Nanobody swaps against a Psychroserpens T9SS type A sorting domain-containing protein

Target sequence, possibly one domain of the full protein: MTYNGLINLLTLNSPRPIDTIEVFNMLGQRIIGVDSQNTIQNIDMSNVQSGAYIVMVSIGDQTKAIRVIKQ

Starting nanobody: QVQLQESGGGLEQPGGSLRLSCATSGVSYNILTLGWYRQAPGKQRELVATFIGGRYPFYADFVEGRFTISRDNAKNTVYLQMNGLRPEDTAVYYCHAVRQLSGTSGVVEYWGQGTQVTVSS

Predicted structure:
């Protein structure tokens, strides 16, 4: 799985369709939750404060955590 | 009243293992994170491992698969199993929790008093 973080747009790219994406701030609050069926999923981050976030990506029975920086 | 109480620190040799425990009390609902930070002398406190969203384990990159976070909900205890210890792991390790305030976006953070881990050659 790969990702590309822009100032206002987070793009996730996976070889298999993504089931869910959840974005948490470092305090553990969920700020975004998205259901997907896509191998490439864009997440609008334009209303998200700058800082560090943890993105949880679920595919089937697997979950991967990714640390991203919103600028 | 929320209390976090660490134990399990100590002195180890490089390559050794320690298991840290954090007993939690008074924290029943709305836990957003529960995990471990560390602070070495002269450095800023840094995340080691935590459960995010109340359930997902997340590890700092420097852990490199050596540490495992786990929890026992019946005992209200979170653990950090530390294997492959290195001198740079020498630090005070703090238990940390964040709770969501009811009806708001606000939070309360809680810190334990810390347990010293020392790794020497």
């Amino acid at each position: 799985m790969t990702y590309n973080g822009l100032i206002n747009l987070l793009t996730l790219n996976s070889p298999r369709p993504i089931d869910t994406i959840e974005v948490f701030n470092m305090l553990g609050q969920r700020i975004i939750g998205v259901d997907s069926q896509n191998t490439i999923q864009n997440i609008d981050m334009s209303n998200v404060q700058s800082g560090a976030y943890i993105v949880m990506v679920s595919i089937g029975d697997q979950t991967k955590a990714i640390r991203v920086i919103k600028q | 009243q929320v209390q976090l109480q660490e134990s399990g620190g100590g002195l180890e040799q490089p390559g050794g293992s320690l298991r840290l425990s954090c007993a939690t009390s008074g924290v029943s609902y709305n836990i957003l994170t529960l995990g471990w930070y560390r602070q070495a002398p002269g450095k800023q406190r840094e995340l080691v491992a935590t459960f995010i969203g109340g359930r997902y384990p997340f590890y700092a990159d420097f852990v490199e698969g050596r540490f495992t976070i786990s929890r026992d909900n019946a005992k209200n205890t979170v653990y950090l199993q530390m294997n492959g210890l290195r001198p740079e792991d020498t630090a005070v390790y703090y238990c940390h929790a964040v709770r969501q305030l009811s009806g708001t976006s606000g939070v309360v953070e809680y810190w334990g008093q810390g347990t010293q881990v020392t790794v020497s050659s």

The target site combines a strand surface, where hydrophobic Phe24, Ile54, Met56 and Ala65 lie alongside charged Glu22 and Arg67, with a loop running from Met26 to Gln29. Numbering is sequential along each chain, not an antibody scheme. Every structure and effect on binding here is computed, not measured.

Problem: The binder's Leu32, in CDR1, rests on target Gly28 and Gln29, and its Val107, in CDR3, also meets Gln29. Is L32K+V107L likely to reinforce the interaction?

Solution: No, it is predicted to undermine it, and no reliable binding arrangement emerges. A charge replacing leucine's hydrophobic contact may be costly, but this design cannot separate the swaps.

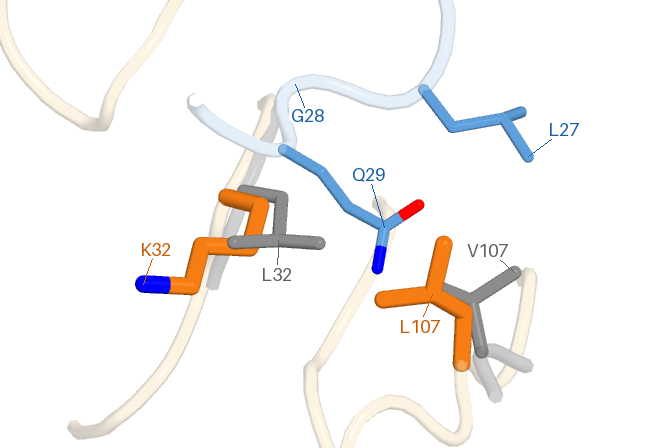
L32K+V107L near target Leu27, Gly28 and Gln29, with old side chains gray, new ones orange and target residues blue. Throughout, dashed lines are the polar contacts of just the one model drawn; some don't hold up in repeat predictions, and the text doesn't count them.

Problem: In CDR2, Tyr56 touches target Met56 and Thr63, while Phe58 covers target Ile54, Ala65 and Arg67. Does Y56I+F58Y hurt predicted binding?

Solution: No, it is essentially neutral, and the starting design stays. Ile56 touches target Thr63 and Lys64, while Tyr58 keeps phenylalanine's partners, suggesting that either ring fits there.

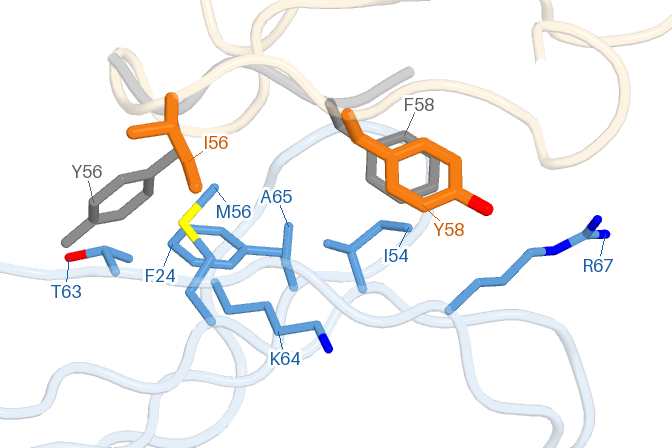
Y56I+F58Y with target Ile54, Met56, Thr63, Lys64, Ala65 and Arg67.

Problem: In CDR3, Ser105 makes a backbone hydrogen bond to target Gln29, and Gly106 has no lasting contact. Is S105D+G106N predicted to bind more strongly or weakly than the best design so far?

Solution: Neither; it is about on par and is not kept. Binder Asp105 retains the bond, probably because a backbone interaction depends little on the side chain.

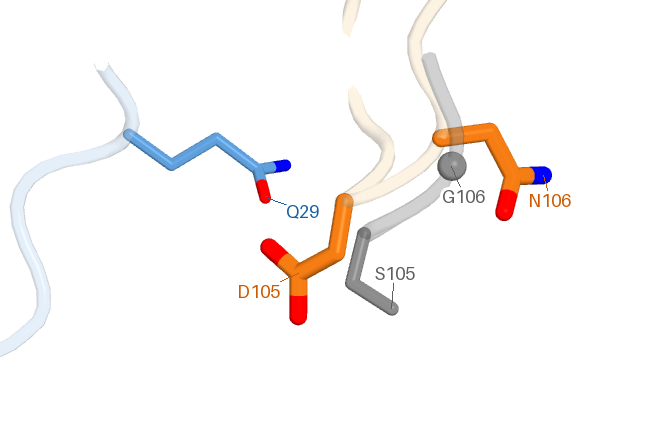
S105D+G106N beside target Gln29.

Problem: Thr33, in CDR1, only grazes target Met26, Leu27 and Gly28. Which direction does predicted binding move with T33N?

Solution: Upward, making this the best design so far. Asn33 hydrogen-bonds to the backbone of target Met26 and Leu27. Its amide reaches farther than threonine's hydroxyl, which probably lets it engage the loop.

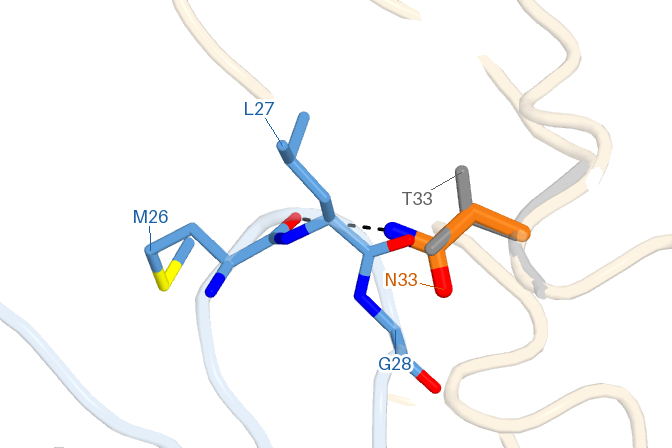
T33N beside target Met26, Leu27 and Gly28.

Problem: Arg55, in CDR2, forms a salt bridge with target Glu22, and Glu109, in CDR3, leans on target Leu27. Is the nanobody expected to bind better with R55K+E109Q?

Solution: Yes, better, and both swaps are carried forward. Both contacts persist, and binder Ile52 now reaches target Met56. Neutral glutamine may suit a leucine neighbor, or lysine may let CDR2 settle closer, but neither swap can be credited alone.

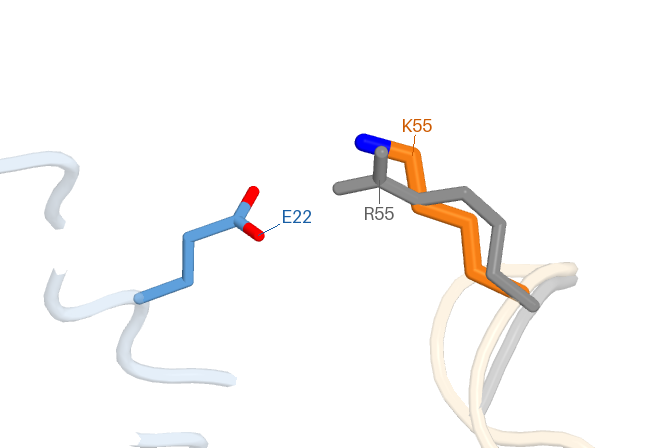
R55K with target Glu22.

Problem: The binder's Phe58 lies across target Ile54, Ala65 and Arg67. Is F58G predicted to outperform the best design so far?

Solution: No, it underperforms by a wide margin. Gly58 makes no lasting contact, binder Ile52 loses target Gly28 and Met56, and binder Tyr56 stops packing against target Glu22. The ring apparently both covers hydrophobic surface and steadies its neighbors.

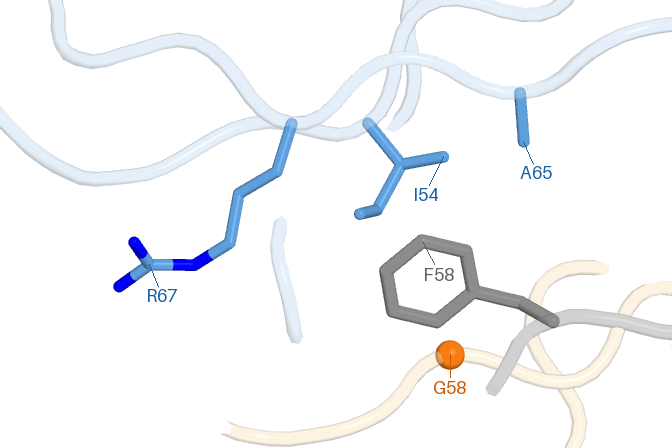
F58G opposite target Ile54, Ala65 and Arg67.

Problem: The binder's Asn33 bonds to the backbone of target Met26 and Leu27, while Gly53, in CDR2, brushes target Phe24 and Gly28. Is N33R+G53A likely to reinforce the interaction?

Solution: No, it is predicted to undermine it severely. The nanobody cannot be placed with confidence. Arginine may be too long for asparagine's bonds, though alanine's added methyl could also crowd the interface.

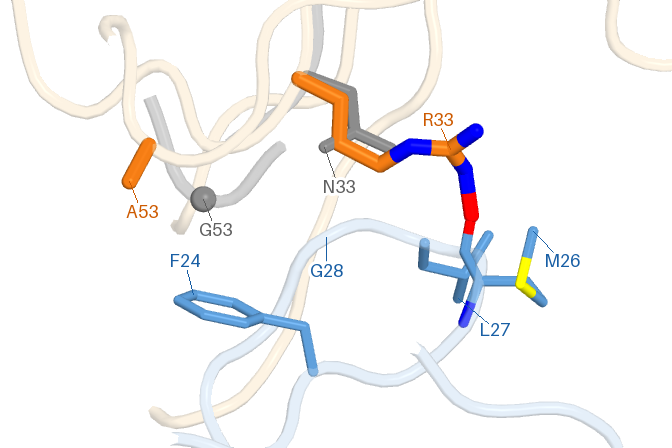
N33R+G53A near target Phe24, Met26, Leu27 and Gly28.

Problem: The binder's Leu32 sits against target Gly28 and Gln29. Is L32I expected to hurt binding?

Solution: No, it is essentially neutral, and leucine stays. Isoleucine touches the same residues, so a similarly sized hydrophobic side chain seems sufficient.

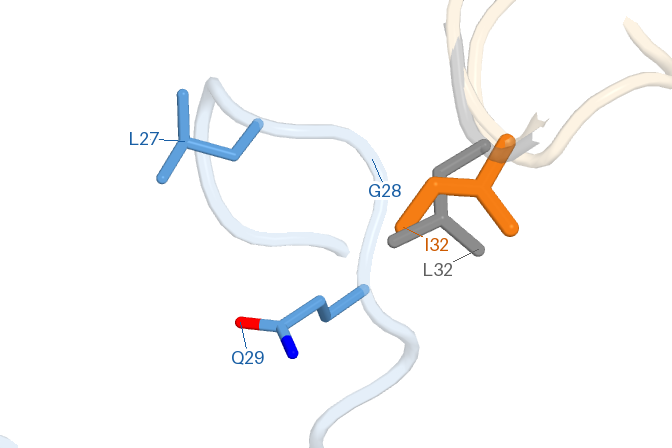
L32I beside target Leu27, Gly28 and Gln29.

Problem: The binder's Tyr56 now hydrogen-bonds to target Glu22 and also touches target Phe24, Met56 and Thr63. Is Y56F a stronger or weaker predicted binder than the best design so far?

Solution: Weaker. Phe56 contacts target Met56, Thr63 and Ala65 but has no hydroxyl for Glu22, the likely cost. Binder Phe58 gains target Ile66, while binder Asn33 loses its bond to target Leu27. The neutral Y56I+F58Y result may differ because the starting design has no such Glu22 hydrogen bond to lose.

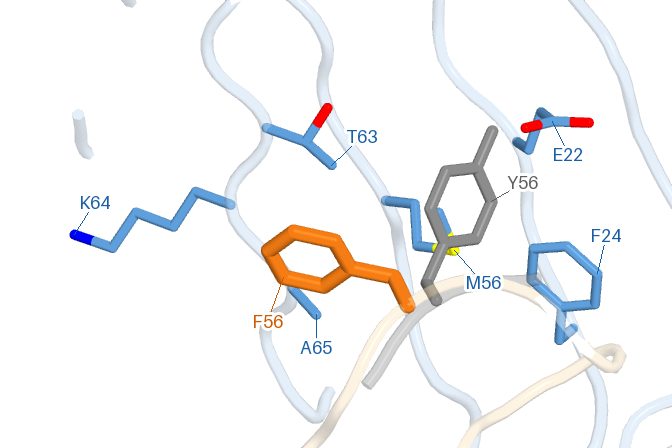
Y56F among target Glu22, Phe24, Met56, Thr63 and Ala65.

Problem: In CDR2, Ile52 nestles against target Phe24, Gly28, Ile54 and Met56, and Gly53 skims the first two. Which way does computed binding move with I52F+G53I?

Solution: Downward. Phe52 keeps isoleucine's partners and Ile53 presses on target Phe24 and Gly28. However, binder Lys55 and Tyr56 lose their bonds to target Glu22, and binder Asn33 stops packing against target Leu27. The combined bulk probably displaces these neighbors.

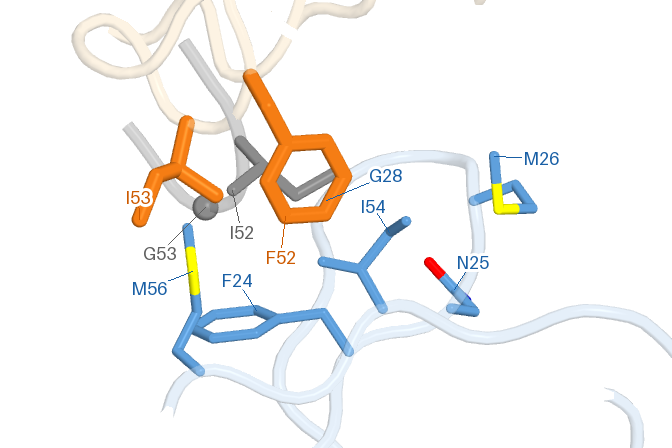
I52F+G53I facing target Phe24, Gly28, Ile54 and Met56.

Problem: The binder's Val107 contacts target Gln29. Is binding predicted to be better with V107L alone?

Solution: No, about the same, so valine stays. Leu107 adds contact with target Leu27, perhaps offset by binder Gln100 and Ser105 losing their hydrogen bonds to target Gln29. This points to lysine as the trouble in L32K+V107L, although the background differs.

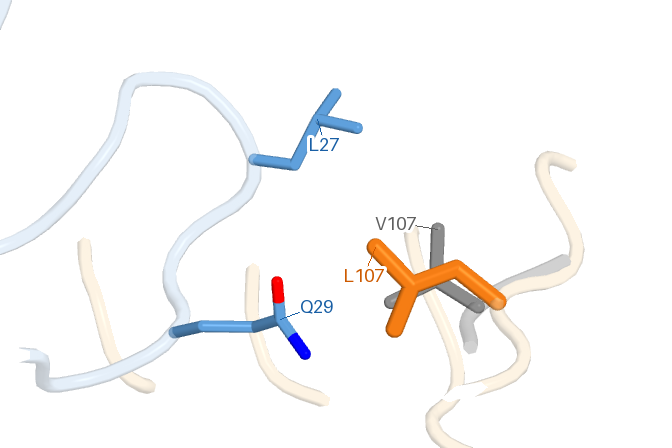
V107L beside target Leu27 and Gln29.

Problem: The binder's Gly106 now just brushes target Gln29. Is G106D expected to outperform the best design so far?

Solution: No, performance is on par, and glycine stays. Asp106 finds no stable partner, and binder Gln100 loses its bond to target Gln29, suggesting that this bond contributes little.

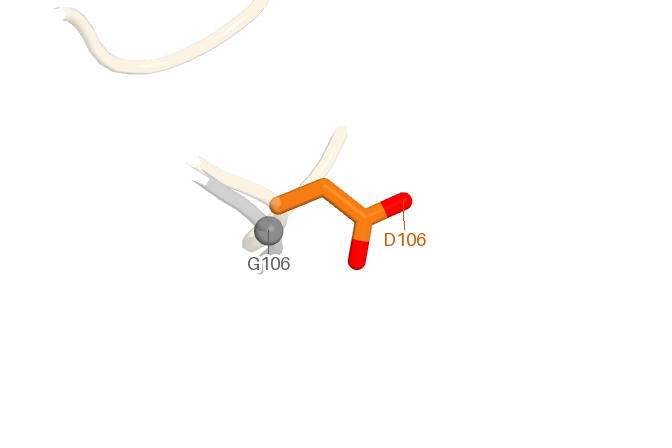
G106D, with no target residue near enough to draw.

Problem: The binder's Tyr56 offers its hydroxyl to target Glu22 and packs against target Phe24, Met56 and Thr63. Does Y56R hurt modelled binding?

Solution: Yes, it suffers. Arg56 touches only target Met56 and Thr63, and binder Gln100 loses its bond to target Gln29. Despite its charge, arginine forms no salt bridge with Glu22, so tyrosine's geometry probably matters more.

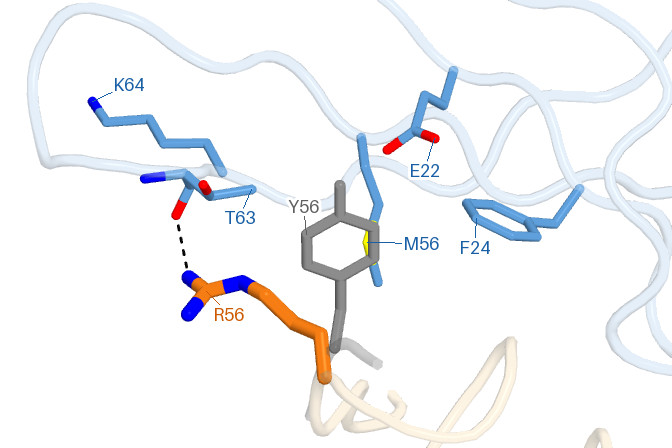
Y56R among target Glu22, Phe24, Met56 and Thr63.

Problem: The binder's Ile52 contacts target Phe24, Gly28, Ile54 and Met56, and its Ser105 makes a backbone bond to target Gln29. Is I52N+S105F predicted to be stronger or weaker than the best design so far?

Solution: Much weaker, with no dependable model of the complex. Polar asparagine on a hydrophobic patch is a plausible cause, but the bulky phenylalanine may contribute.

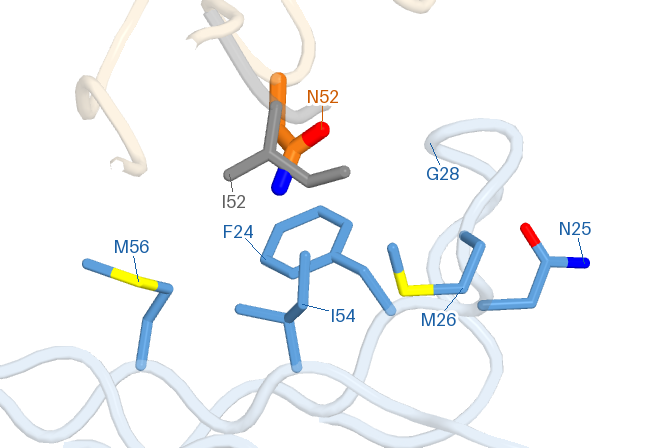
I52N, overlaid on the earlier design's pose, near target Phe24, Gly28, Ile54 and Met56.

Problem: The binder's Ile52 still occupies the patch formed by target Phe24, Gly28, Ile54 and Met56. Which direction does predicted binding move with I52L?

Solution: Upward, and the swap is kept. Leu52 holds target Phe24, Ile54 and Met56 while releasing Gly28, and binder Tyr59 gains a backbone hydrogen bond to target Arg67. Leucine's different branching may let CDR2 seat better.

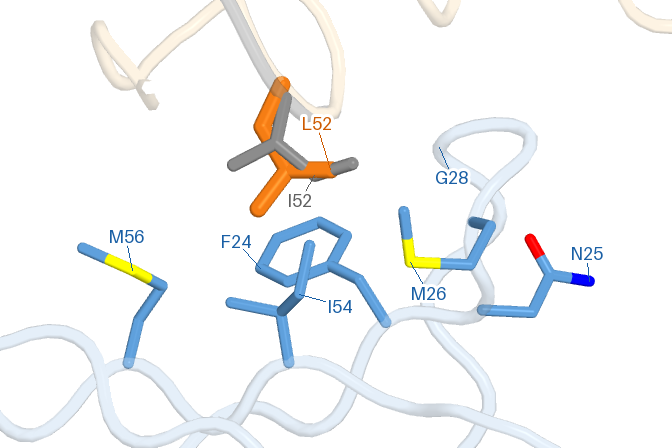
I52L facing target Phe24, Gly28, Ile54 and Met56.

Problem: The binder's Asn33 rests on target Leu27 and bonds to the backbone there and at Met26. Is the nanobody expected to bind better with N33D?

Solution: No, far worse, and its placement becomes uncertain. Aspartate has nearly the same shape but is charged and lacks the amide's hydrogen bond donor, which the target backbone probably needs.

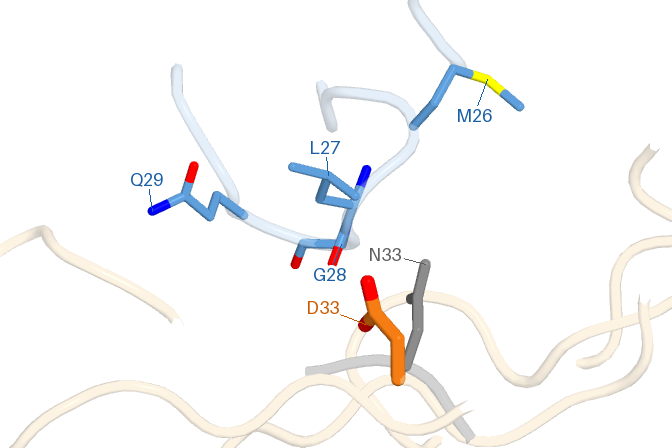
N33D, overlaid on the earlier design's pose, near target Met26 through Gln29.

The best design overall carries T33N+I52L+R55K+E109Q: QVQLQESGGGLEQPGGSLRLSCATSGVSYNILNLGWYRQAPGKQRELVATFLGGKYPFYADFVEGRFTISRDNAKNTVYLQMNGLRPEDTAVYYCHAVRQLSGTSGVVQYWGQGTQVTVSS

It is predicted to bind far better than the starting nanobody, with moderate confidence in the modelled interface.

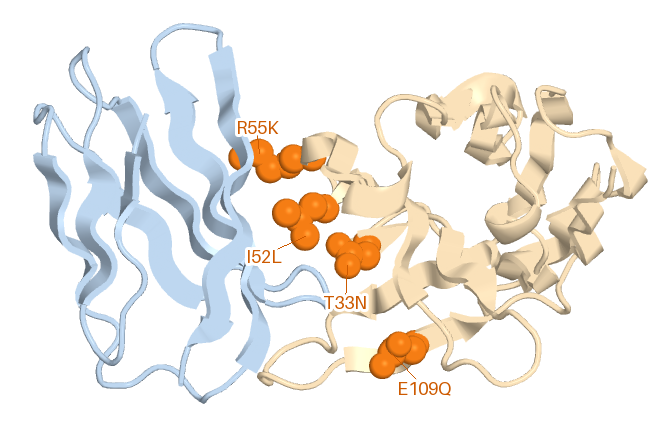
The final complex, with the target pale blue, the binder pale orange and side chains that differ from the start as orange spheres.

The predictions favor a binder that covers the target's hydrophobic strands and bonds to the polar groups around them. In the binder, that means leucine at 52 against target Phe24, Ile54 and Met56, an aromatic ring at 58 over target Ile54, Ala65 and Arg67, and asparagine at 33 for the target loop's backbone. Binder Lys55 and Tyr56 engage target Glu22, while binder Tyr59 and framework Asp61 meet target Arg67 through a backbone bond and a salt bridge, respectively. A hydrophobic residue at binder position 32 and glutamine at 109 appear to suit the target loop, and positions 105 to 107 tolerate some variation without gain.

The predictions disfavor charge at binder position 33, removing the ring at 58, and losing the bond from Tyr56 to target Glu22. With less certainty, because the swaps come in pairs, they also argue against lysine at 32, a polar residue at 52, and extra bulk at 52 and 53 together.